# Substitutions in a minibinder against a DUF6294 domain-containing protein

The target is a DUF6294 domain-containing protein from Pseudonocardiaceae bacterium YIM PH 21723.

Target sequence: MRHRFAIASTVAGLIMACVPPAAQAAPVVATMQATCAGRDSCVFVADRDYHAGDCTMFHGASWTLRTGRMVFEGTVTSSDDNDRWEMVVELLNEGGAVLGRVHNPDNLDERFVKQLPNNEDRYFWQAFGSFDNSWYQQTHTIQIRNKC

Starting minibinder sequence: SLTARAKAISPDVKIDAMIVPTEDKEVVYYRFTSTDKAVIEAIKKEVKALDNVDDDKLPIEKVGNTYYLAARLVFPAGAQ

Structure prediction before any mutation:
Amino acid sequence: MRHRFAIASTVAGLIMACVPPAAQAAPVVATMQATCAGRDSCVFVADRDYHAGDCTMFHGASWTLRTGRMVFEGTVTSSDDNDRWEMVVELLNEGGAVLGRVHNPDNLDERFVKQLPNNEDRYFWQAFGSFDNSWYQQTHTIQIRNKC
Amino acid sequence: SLTARAKAISPDVKIDAMIVPTEDKEVVYYRFTSTDKAVIEAIKKEVKALDNVDDDKLPIEKVGNTYYLAARLVFPAGAQ
């Protein structure tokens, strides 16, 4: 089931108070900071729930970087049926410049995908990624771009 | 090893693992993947029998025709 729909503002001459957005939600960006330099591994932890569309990623989700590899673990849910969480993971330096995206080796896509077939069920989500290890020492921020 | 035990259950099982050392322990993140649910159930039983499992809930997830099991094992530092 699609999210609640919005009527686009292209209808000329109408005041469209409280018009819901179009069916496609824009990606929602969240950032987490840690210093990776001088550590064997670098852990970023969600300290609050994250939301995208009808979906929630619960606090305590973690992204761990080591030796050009990432492991993500988290729990997600949706208030809608047959939903799909898409997550792009970017590593940023201290100045906020994007070093690169974490690659998903399972499908050669730079996106991580979780299916959420039943509303209100909680789904554990684990994903492995890879990145150029030359980025590791410069990494200060993980940026996730979520669409659900 | 858990890898060897899982391959003994099914040579075709996909195994992903990542070793994350800390000051006093190593945590190994595992993911087991198969189109055969019975393989994943058997591996889950093996994992639950270990005395160093960090998370004993071990949900089995299904995506399309593929089953996944995540496990986290803890070893003393320097044991590797």

None of these binders has been made or assayed, so every structure and binding effect is a prediction.

## Pro59 to Gly

Changing the binder's Pro59 to Gly leaves predicted binding about the same. The proline, on the third strand, rests against target Phe124, a contact that glycine cannot maintain without a side chain. Binder Glu61 meanwhile packs against target Lys114, which may compensate. The starting design remains the parent sequence, on which the next step is built.

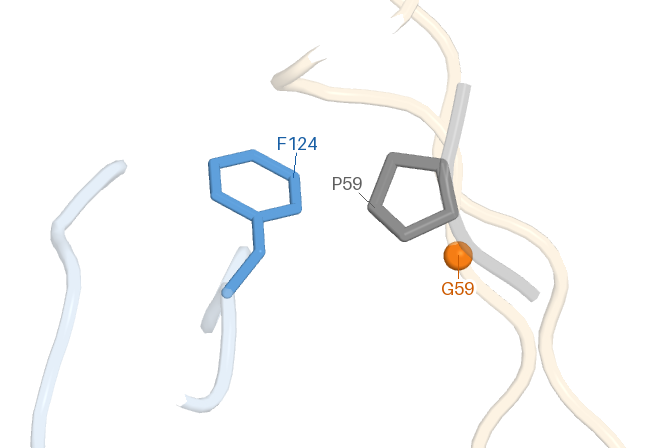
Binder Pro59 to Gly beside target Phe124, with old side chains in gray, new ones in orange and target residues in blue. These views use one predicted model apiece and draw its polar contacts as dashes; some don't hold up in repeat predictions, and the text doesn't count them.

## Ala17 to Glu and Ala70 to Leu

With binder Ala17 changed to Glu and Ala70 to Leu, predicted binding is weaker. Position 17, on the first strand, loses its backbone hydrogen bond to target Arg69. On the fourth strand, Ala70 lies against target Phe124 and Gln126, whereas leucine meets Gln126 and Phe128.

The binder shifts, breaking the hydrogen bond from its Tyr30 backbone to target Gln126 and bringing its Asp55 near the like charge of target Glu73. Leucine may be too bulky here, although its effect is not isolated. Neither substitution is kept.

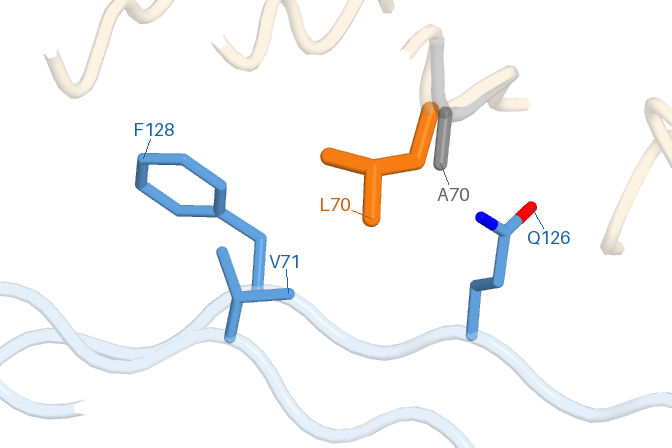
Binder Ala70 to Leu near target Val71, Gln126 and Phe128, with the old binder superimposed on the new pose.

## Ala17 to Glu and Arg72 to Phe

Pairing Ala17 to Glu with Arg72 to Phe in the binder is predicted to diminish binding greatly. No reliable complex emerges, so new contacts cannot be read. In the parent sequence, Arg72 on the fourth strand forms a salt bridge with target Glu73. Phenylalanine cannot offer that charge, a plausible cause, though Glu17 may contribute. The pair is discarded.

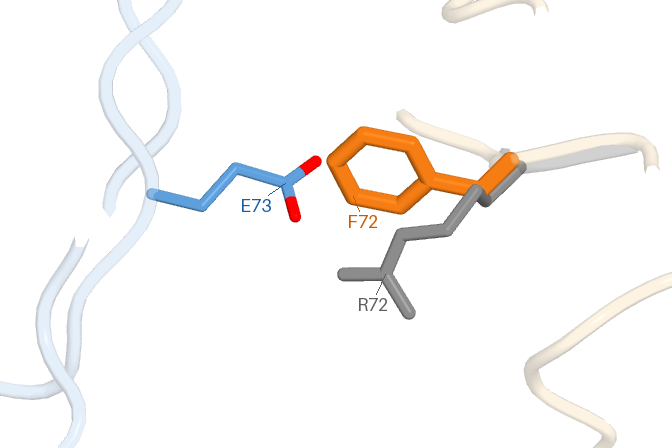
Binder Arg72 to Phe beside target Glu73, with the variant overlaid on the earlier design's pose.

## Lys14 to Arg and Asp16 to Ser

Binder Lys14 to Arg and Asp16 to Ser, both on the first strand, make little difference to predicted binding. Lysine forms a salt bridge with target Asp106, which arginine only grazes, while serine rests on target Phe128 as aspartate does. New contacts from binder Pro21 to target Asp40 and Ser41 may offset the lost bridge. The parent sequence stands.

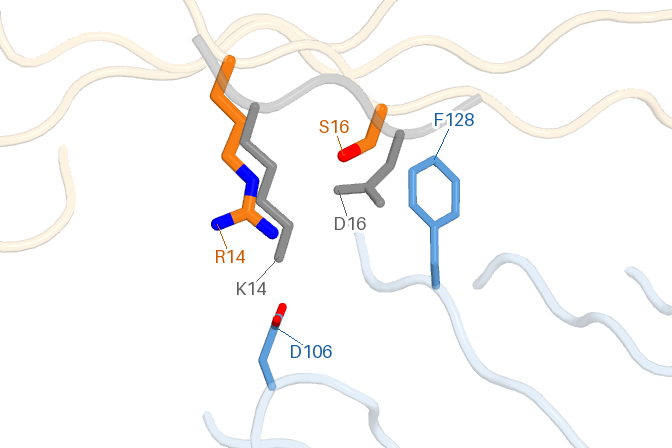
Binder Lys14 to Arg and Asp16 to Ser with target Asp106 and Phe128.

## Ala17 to Lys and Val27 to Ile

Predicted binding is stronger when binder Ala17 becomes Lys and Val27 becomes Ile. Lys17 gives up the backbone hydrogen bond to target Arg69 and only brushes that residue and Phe128. Position 27, on the second strand, has no consistent target contact in either form. Binder Leu58 newly meets target Phe124, but the contacts offer no clear explanation for the gain. Both substitutions enter the parent sequence.

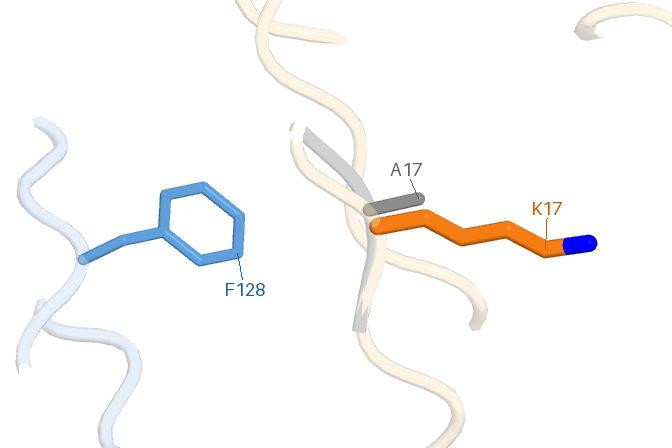
Binder Ala17 to Lys near target Phe128.

## Pro59 to Ala and Glu61 to Asp

On the binder's third strand, Pro59 to Ala together with Glu61 to Asp is predicted to boost binding. In the current parent sequence the proline no longer holds target Phe124; alanine restores that contact, and binder Lys57 joins it as Leu58 and Ala70 withdraw. The shorter Asp61 preserves the salt bridge to target Lys114 and also packs against it. This strand may now sit more snugly, though neither substitution can be credited alone. Both are carried forward.

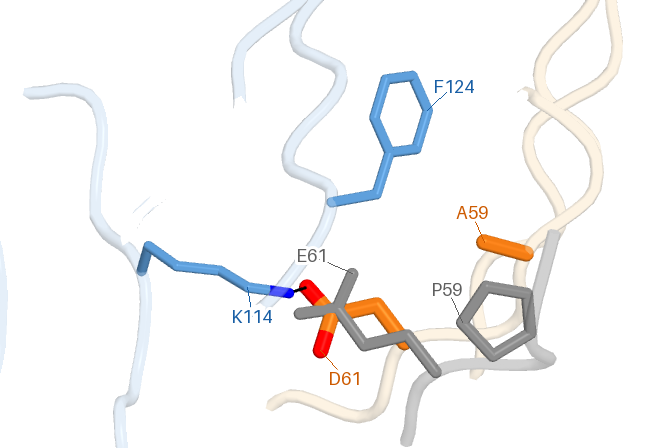
Binder Pro59 to Ala and Glu61 to Asp with target Phe124 and Lys114.

## Val20 to Tyr and Lys57 to Leu

Substituting binder Val20 to Tyr and Lys57 to Leu makes predicted binding far weaker, and the binder cannot be placed with confidence. Val20, on the first strand, normally sits against target Thr64, and Lys57 reaches from a loop to target Phe124. A tyrosine ring might crowd the first site, or branched leucine might fit the second poorly. The two possibilities cannot be separated, and both substitutions are dropped.

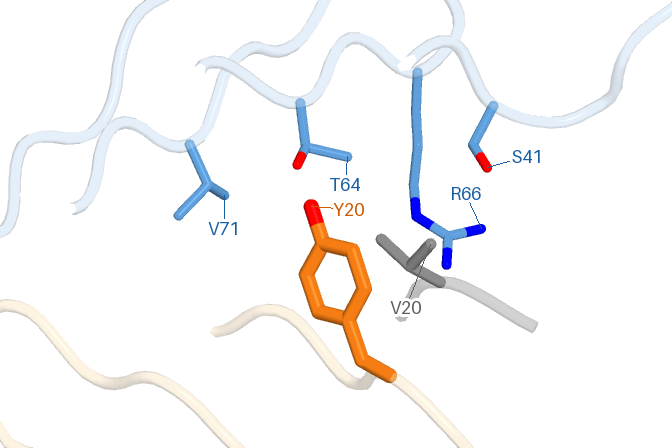
Binder Val20 to Tyr near target Ser41, Thr64, Arg66 and Val71.

## Ala70 to Tyr and Ala71 to Gln

Binder Ala70 to Tyr and Ala71 to Gln are together predicted to diminish binding sharply. Tyrosine retains alanine's packing on target Gln126 and adds a hydrogen bond to its backbone, while position 71 remains at the fringe of that residue. However, the binder's Tyr30 backbone loses its own bond to Gln126, as it does in the Leu70 variant. Bulk at position 70 may pry this region apart. The parent sequence is unchanged.

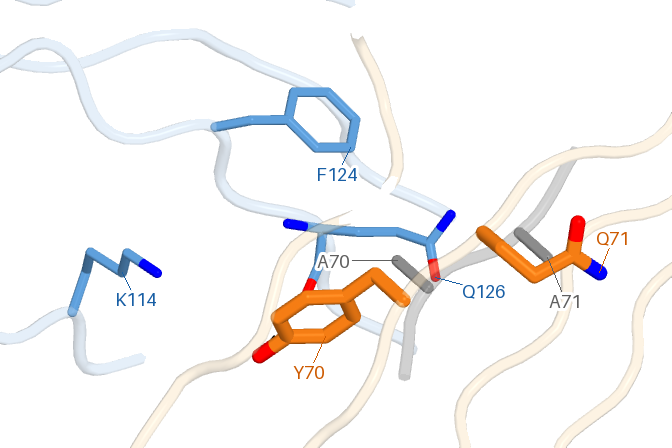
Binder Ala70 to Tyr and Ala71 to Gln near target Lys114, Phe124 and Gln126.

## Thr3 to Ser and Arg31 to Asn

Predicted binding is weaker after binder Thr3 to Ser and Arg31 to Asn. Position 3, in the first helix, makes no lasting target contact either way. Arg31, on the second strand, lies over target Phe128 and forms a salt bridge with Asp106. Asparagine keeps the former contact but trades the bridge for a hydrogen bond to target Gln126. The missing charge is the likelier cause, and the pair is set aside.

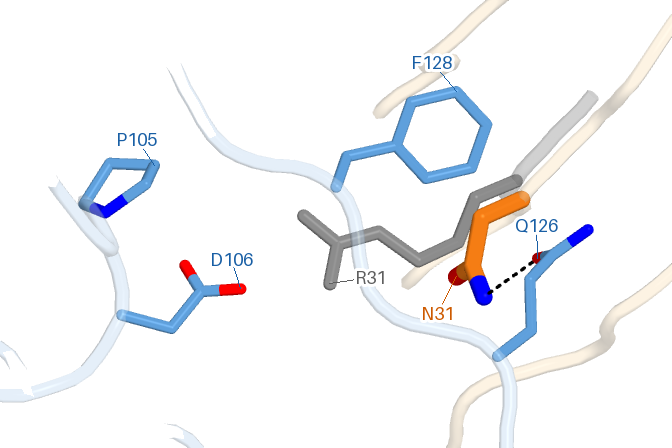
Binder Arg31 to Asn among target Pro105, Asp106, Gln126 and Phe128.

## Val63 to Leu

Binder Val63 to Leu, made alone, is predicted to boost binding. From the third strand, valine makes no sustained contact with the target, whereas leucine, one carbon longer, reaches target Val113 and Gln115. Binder Tyr29 also regains contact with target Phe128. The added nonpolar packing probably accounts for the gain, and Leu63 joins the parent sequence.

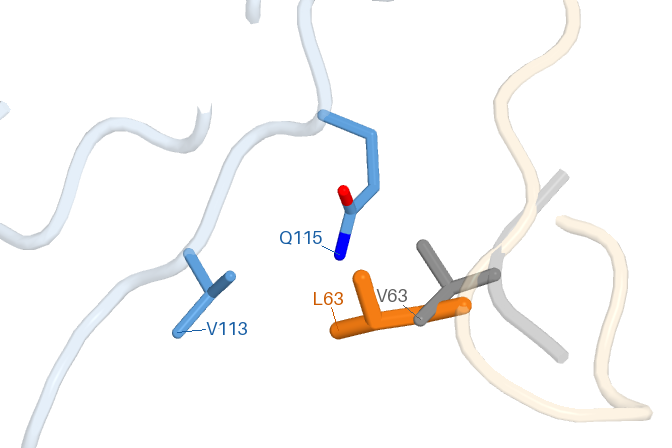
Binder Val63 to Leu beside target Val113 and Gln115.

## Met18 to Lys

When binder Met18 becomes Lys, predicted binding is much weaker and no dependable pose remains. From the first strand, methionine nestles among target Thr64, Leu65, Arg66, Arg69, Val71 and Phe128. Lysine is similarly long and flexible, but would bring a positive charge into a partly hydrophobic site flanked by arginines, which probably explains the loss. Methionine is retained.

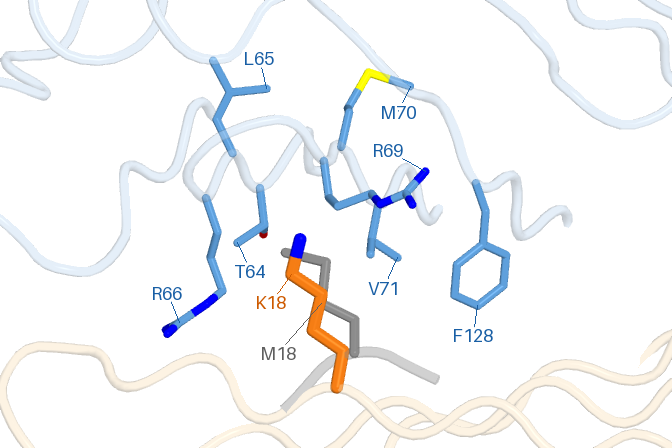
Binder Met18 to Lys among target Thr64, Leu65, Arg66, Arg69, Met70, Val71 and Phe128.

## Met18 to Tyr and Asp61 to Thr

Combining binder Met18 to Tyr with Asp61 to Thr is predicted to diminish binding severely, again without a credible complex. A rigid ring may not fit where methionine bends between target side chains, and neutral threonine cannot reproduce the salt bridge to target Lys114. Either could be responsible, and neither is adopted.

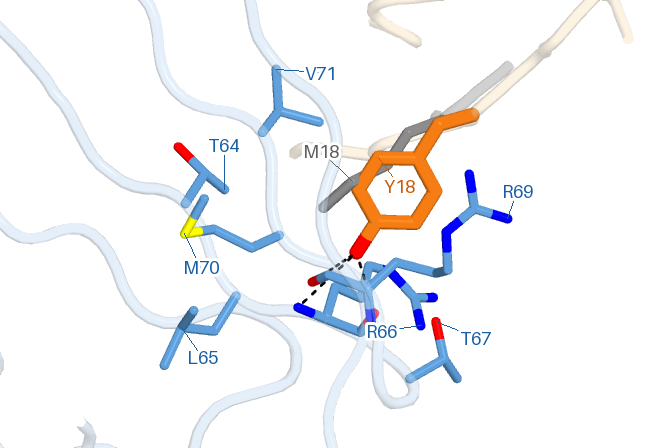
Binder Met18 to Tyr among target Thr64, Leu65, Arg66, Thr67, Arg69, Met70 and Val71.

## Met18 to Tyr and Tyr29 to Glu

Binder Met18 to Tyr with Tyr29 to Glu gives far weaker predicted binding and no trustworthy pose. Tyr29, on the second strand, covers target Val71, Glu73 and Phe128, so glutamate would remove an aromatic surface and place an acid beside another acid. Tyr18 is common to this step and the previous one, which casts suspicion on it without isolating it. The parent sequence stays.

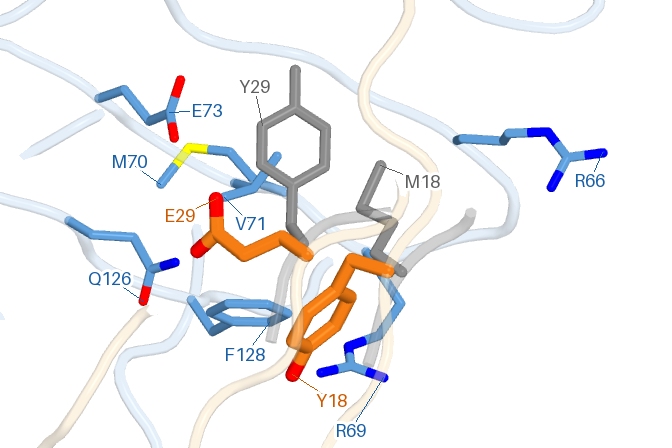
Binder Met18 to Tyr and Tyr29 to Glu, overlaid on the earlier design's pose, near target Arg66, Arg69, Met70, Val71, Glu73, Gln126 and Phe128.

## Asp16 to Asn

Predicted binding holds steady with binder Asp16 changed to Asn. The amide rests on target Phe128 just as the acid does, and binder Arg31 picks up a hydrogen bond to the backbone of target Gln126. Together with the earlier serine, this suggests that position 16 needs no charge. The substitution is not taken up.

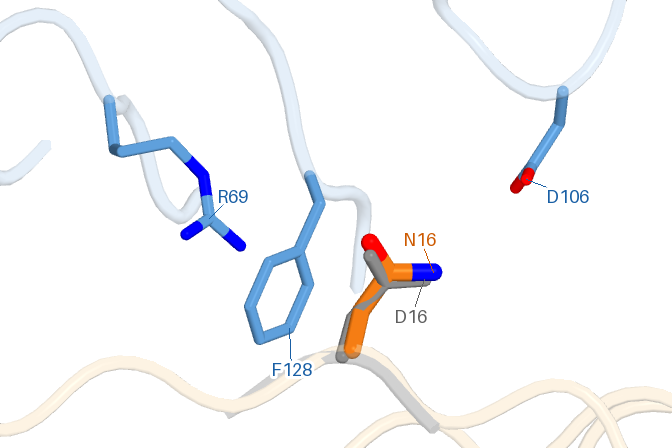
Binder Asp16 to Asn near target Arg69, Asp106 and Phe128.

## Tyr29 to Phe and Arg31 to Gln

Binder Tyr29 to Phe and Arg31 to Gln are jointly predicted to diminish binding. Phenylalanine keeps the tyrosine's contacts with target Val71, Glu73 and Phe128. Glutamine stays on Phe128 but exchanges the salt bridge to target Asp106 for a hydrogen bond to the Gln126 backbone, while binder Met18 slips off Phe128. As with asparagine, a neutral amide seems a poor replacement for arginine. Both substitutions are rejected.

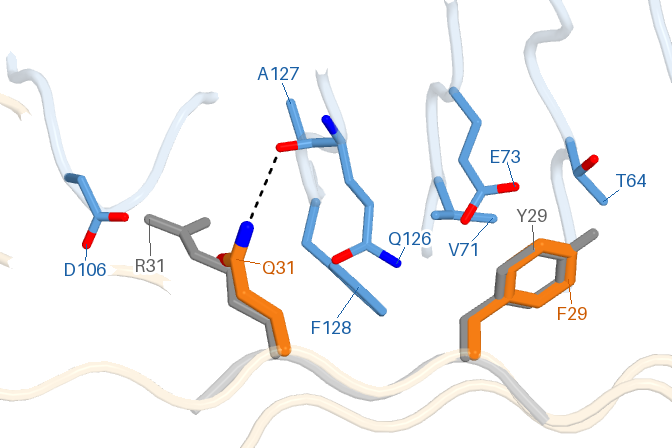
Binder Tyr29 to Phe and Arg31 to Gln near target Thr64, Val71, Glu73, Asp106, Gln126, Ala127 and Phe128.

## Tyr29 to Phe

On its own, binder Tyr29 to Phe leaves predicted binding essentially unchanged. The ring still covers target Val71, Glu73 and Phe128, so the hydroxyl appears dispensable. This points to Gln31 as the source of the preceding loss. The parent sequence keeps its tyrosine.

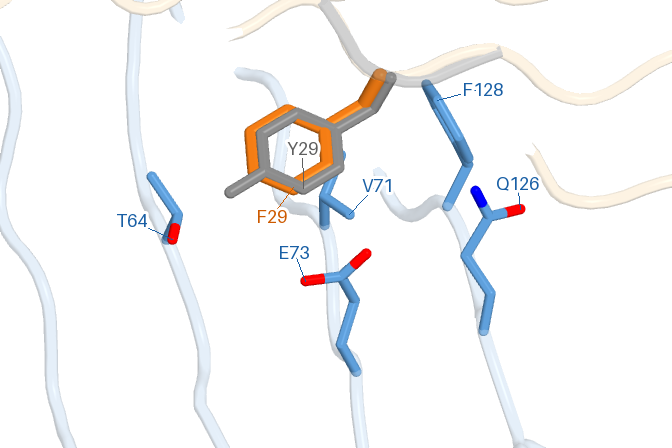
Binder Tyr29 to Phe near target Thr64, Val71, Glu73, Gln126 and Phe128.

## Asp16 to Asn and Lys17 to Glu

Binder Asp16 to Asn plus Lys17 to Glu has no appreciable effect on predicted binding. Asn16 again lies on target Phe128, and position 17 only skims target Arg69 and Phe128 with either charge. This tolerance suggests that the earlier Glu17 variants suffer mainly from Leu70 and Phe72, although their parent sequence differs. Nothing is carried forward.

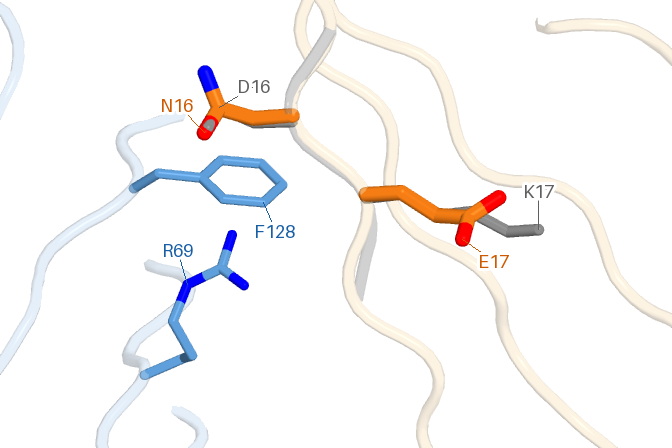
Binder Asp16 to Asn and Lys17 to Glu beside target Arg69 and Phe128.

## Tyr68 to Pro

With binder Tyr68 changed to Pro, predicted binding is much the same. The tyrosine, on the fourth strand, has only a glancing contact with target Asp106, so little is likely to be lost when proline drops it. Binder Leu63 leaves target Gln115, and binder Arg31 gains a hydrogen bond to the target's Gln126 backbone. The parent sequence is retained.

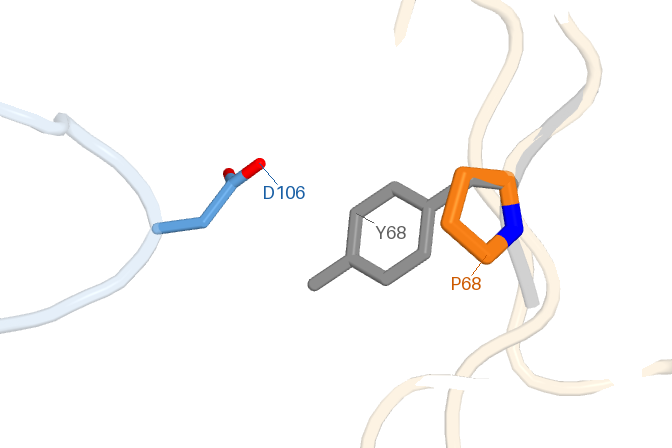
Binder Tyr68 to Pro near target Asp106.

## Ala59 to Ser and Ala71 to Leu

Binder Ala59 to Ser and Ala71 to Leu yield weaker predicted binding. Polar serine scarcely meets target Phe124, on which alanine packs, while Leu71 turns a marginal contact with target Gln126 into a backbone hydrogen bond. Since Gly59 loses the Phe124 contact without penalty in the first step, serine's polarity or leucine's bulk may matter more than that contact alone. Neither is kept.

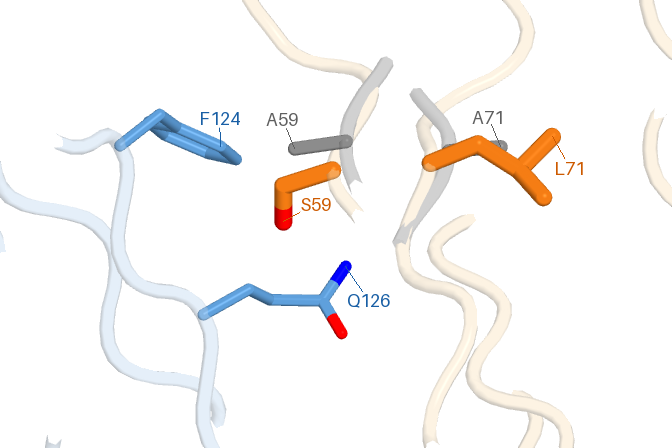
Binder Ala59 to Ser and Ala71 to Leu with target Phe124 and Gln126.

## The resulting design

The best design carries Ala17 to Lys, Val27 to Ile, Pro59 to Ala, Glu61 to Asp and Val63 to Leu. Its interface is modelled with confidence, and its predicted binding is far stronger than that of the starting design.

Final sequence: SLTARAKAISPDVKIDKMIVPTEDKEIVYYRFTSTDKAVIEAIKKEVKALDNVDDDKLAIDKLGNTYYLAARLVFPAGAQ

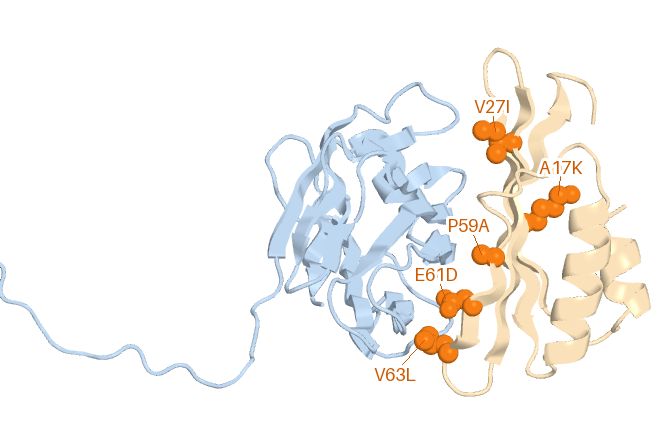
The whole final complex, with the target in pale blue, the binder in pale orange and side chains that differ from the start as orange spheres.

## What the predictions favor

The predictions favor a binder whose strands present well-fitted nonpolar side chains to the target's strands. Binder position 18 suits flexible, uncharged methionine against target Thr64 through Arg66, Arg69, Val71 and Phe128, with compact Val20 nearby. Position 29 suits an aromatic ring, either Tyr or Phe. Leucine at 63 extends the interface to target Val113 and Gln115, while alanines at 59 and 70 fit against target Phe124 and Gln126.

Complementary charges accompany this packing: binder Arg31 with target Asp106, Arg72 with target Glu73, and Asp61 with target Lys114. The evidence is strongest for Arg31. Hydrogen bonds from the backbones of binder Ile19 and Tyr30 to target Arg66 and Gln126 complete the interface, while positions 16, 17 and 68 tolerate change.

The clearest things to avoid are lysine at binder position 18 and neutral amides at 31. On the weaker evidence of paired substitutions, the predictions also disfavor tyrosine at 18 or 20, an acid at 29, bulk at 70 or 71, and loss of charge at 61 or 72.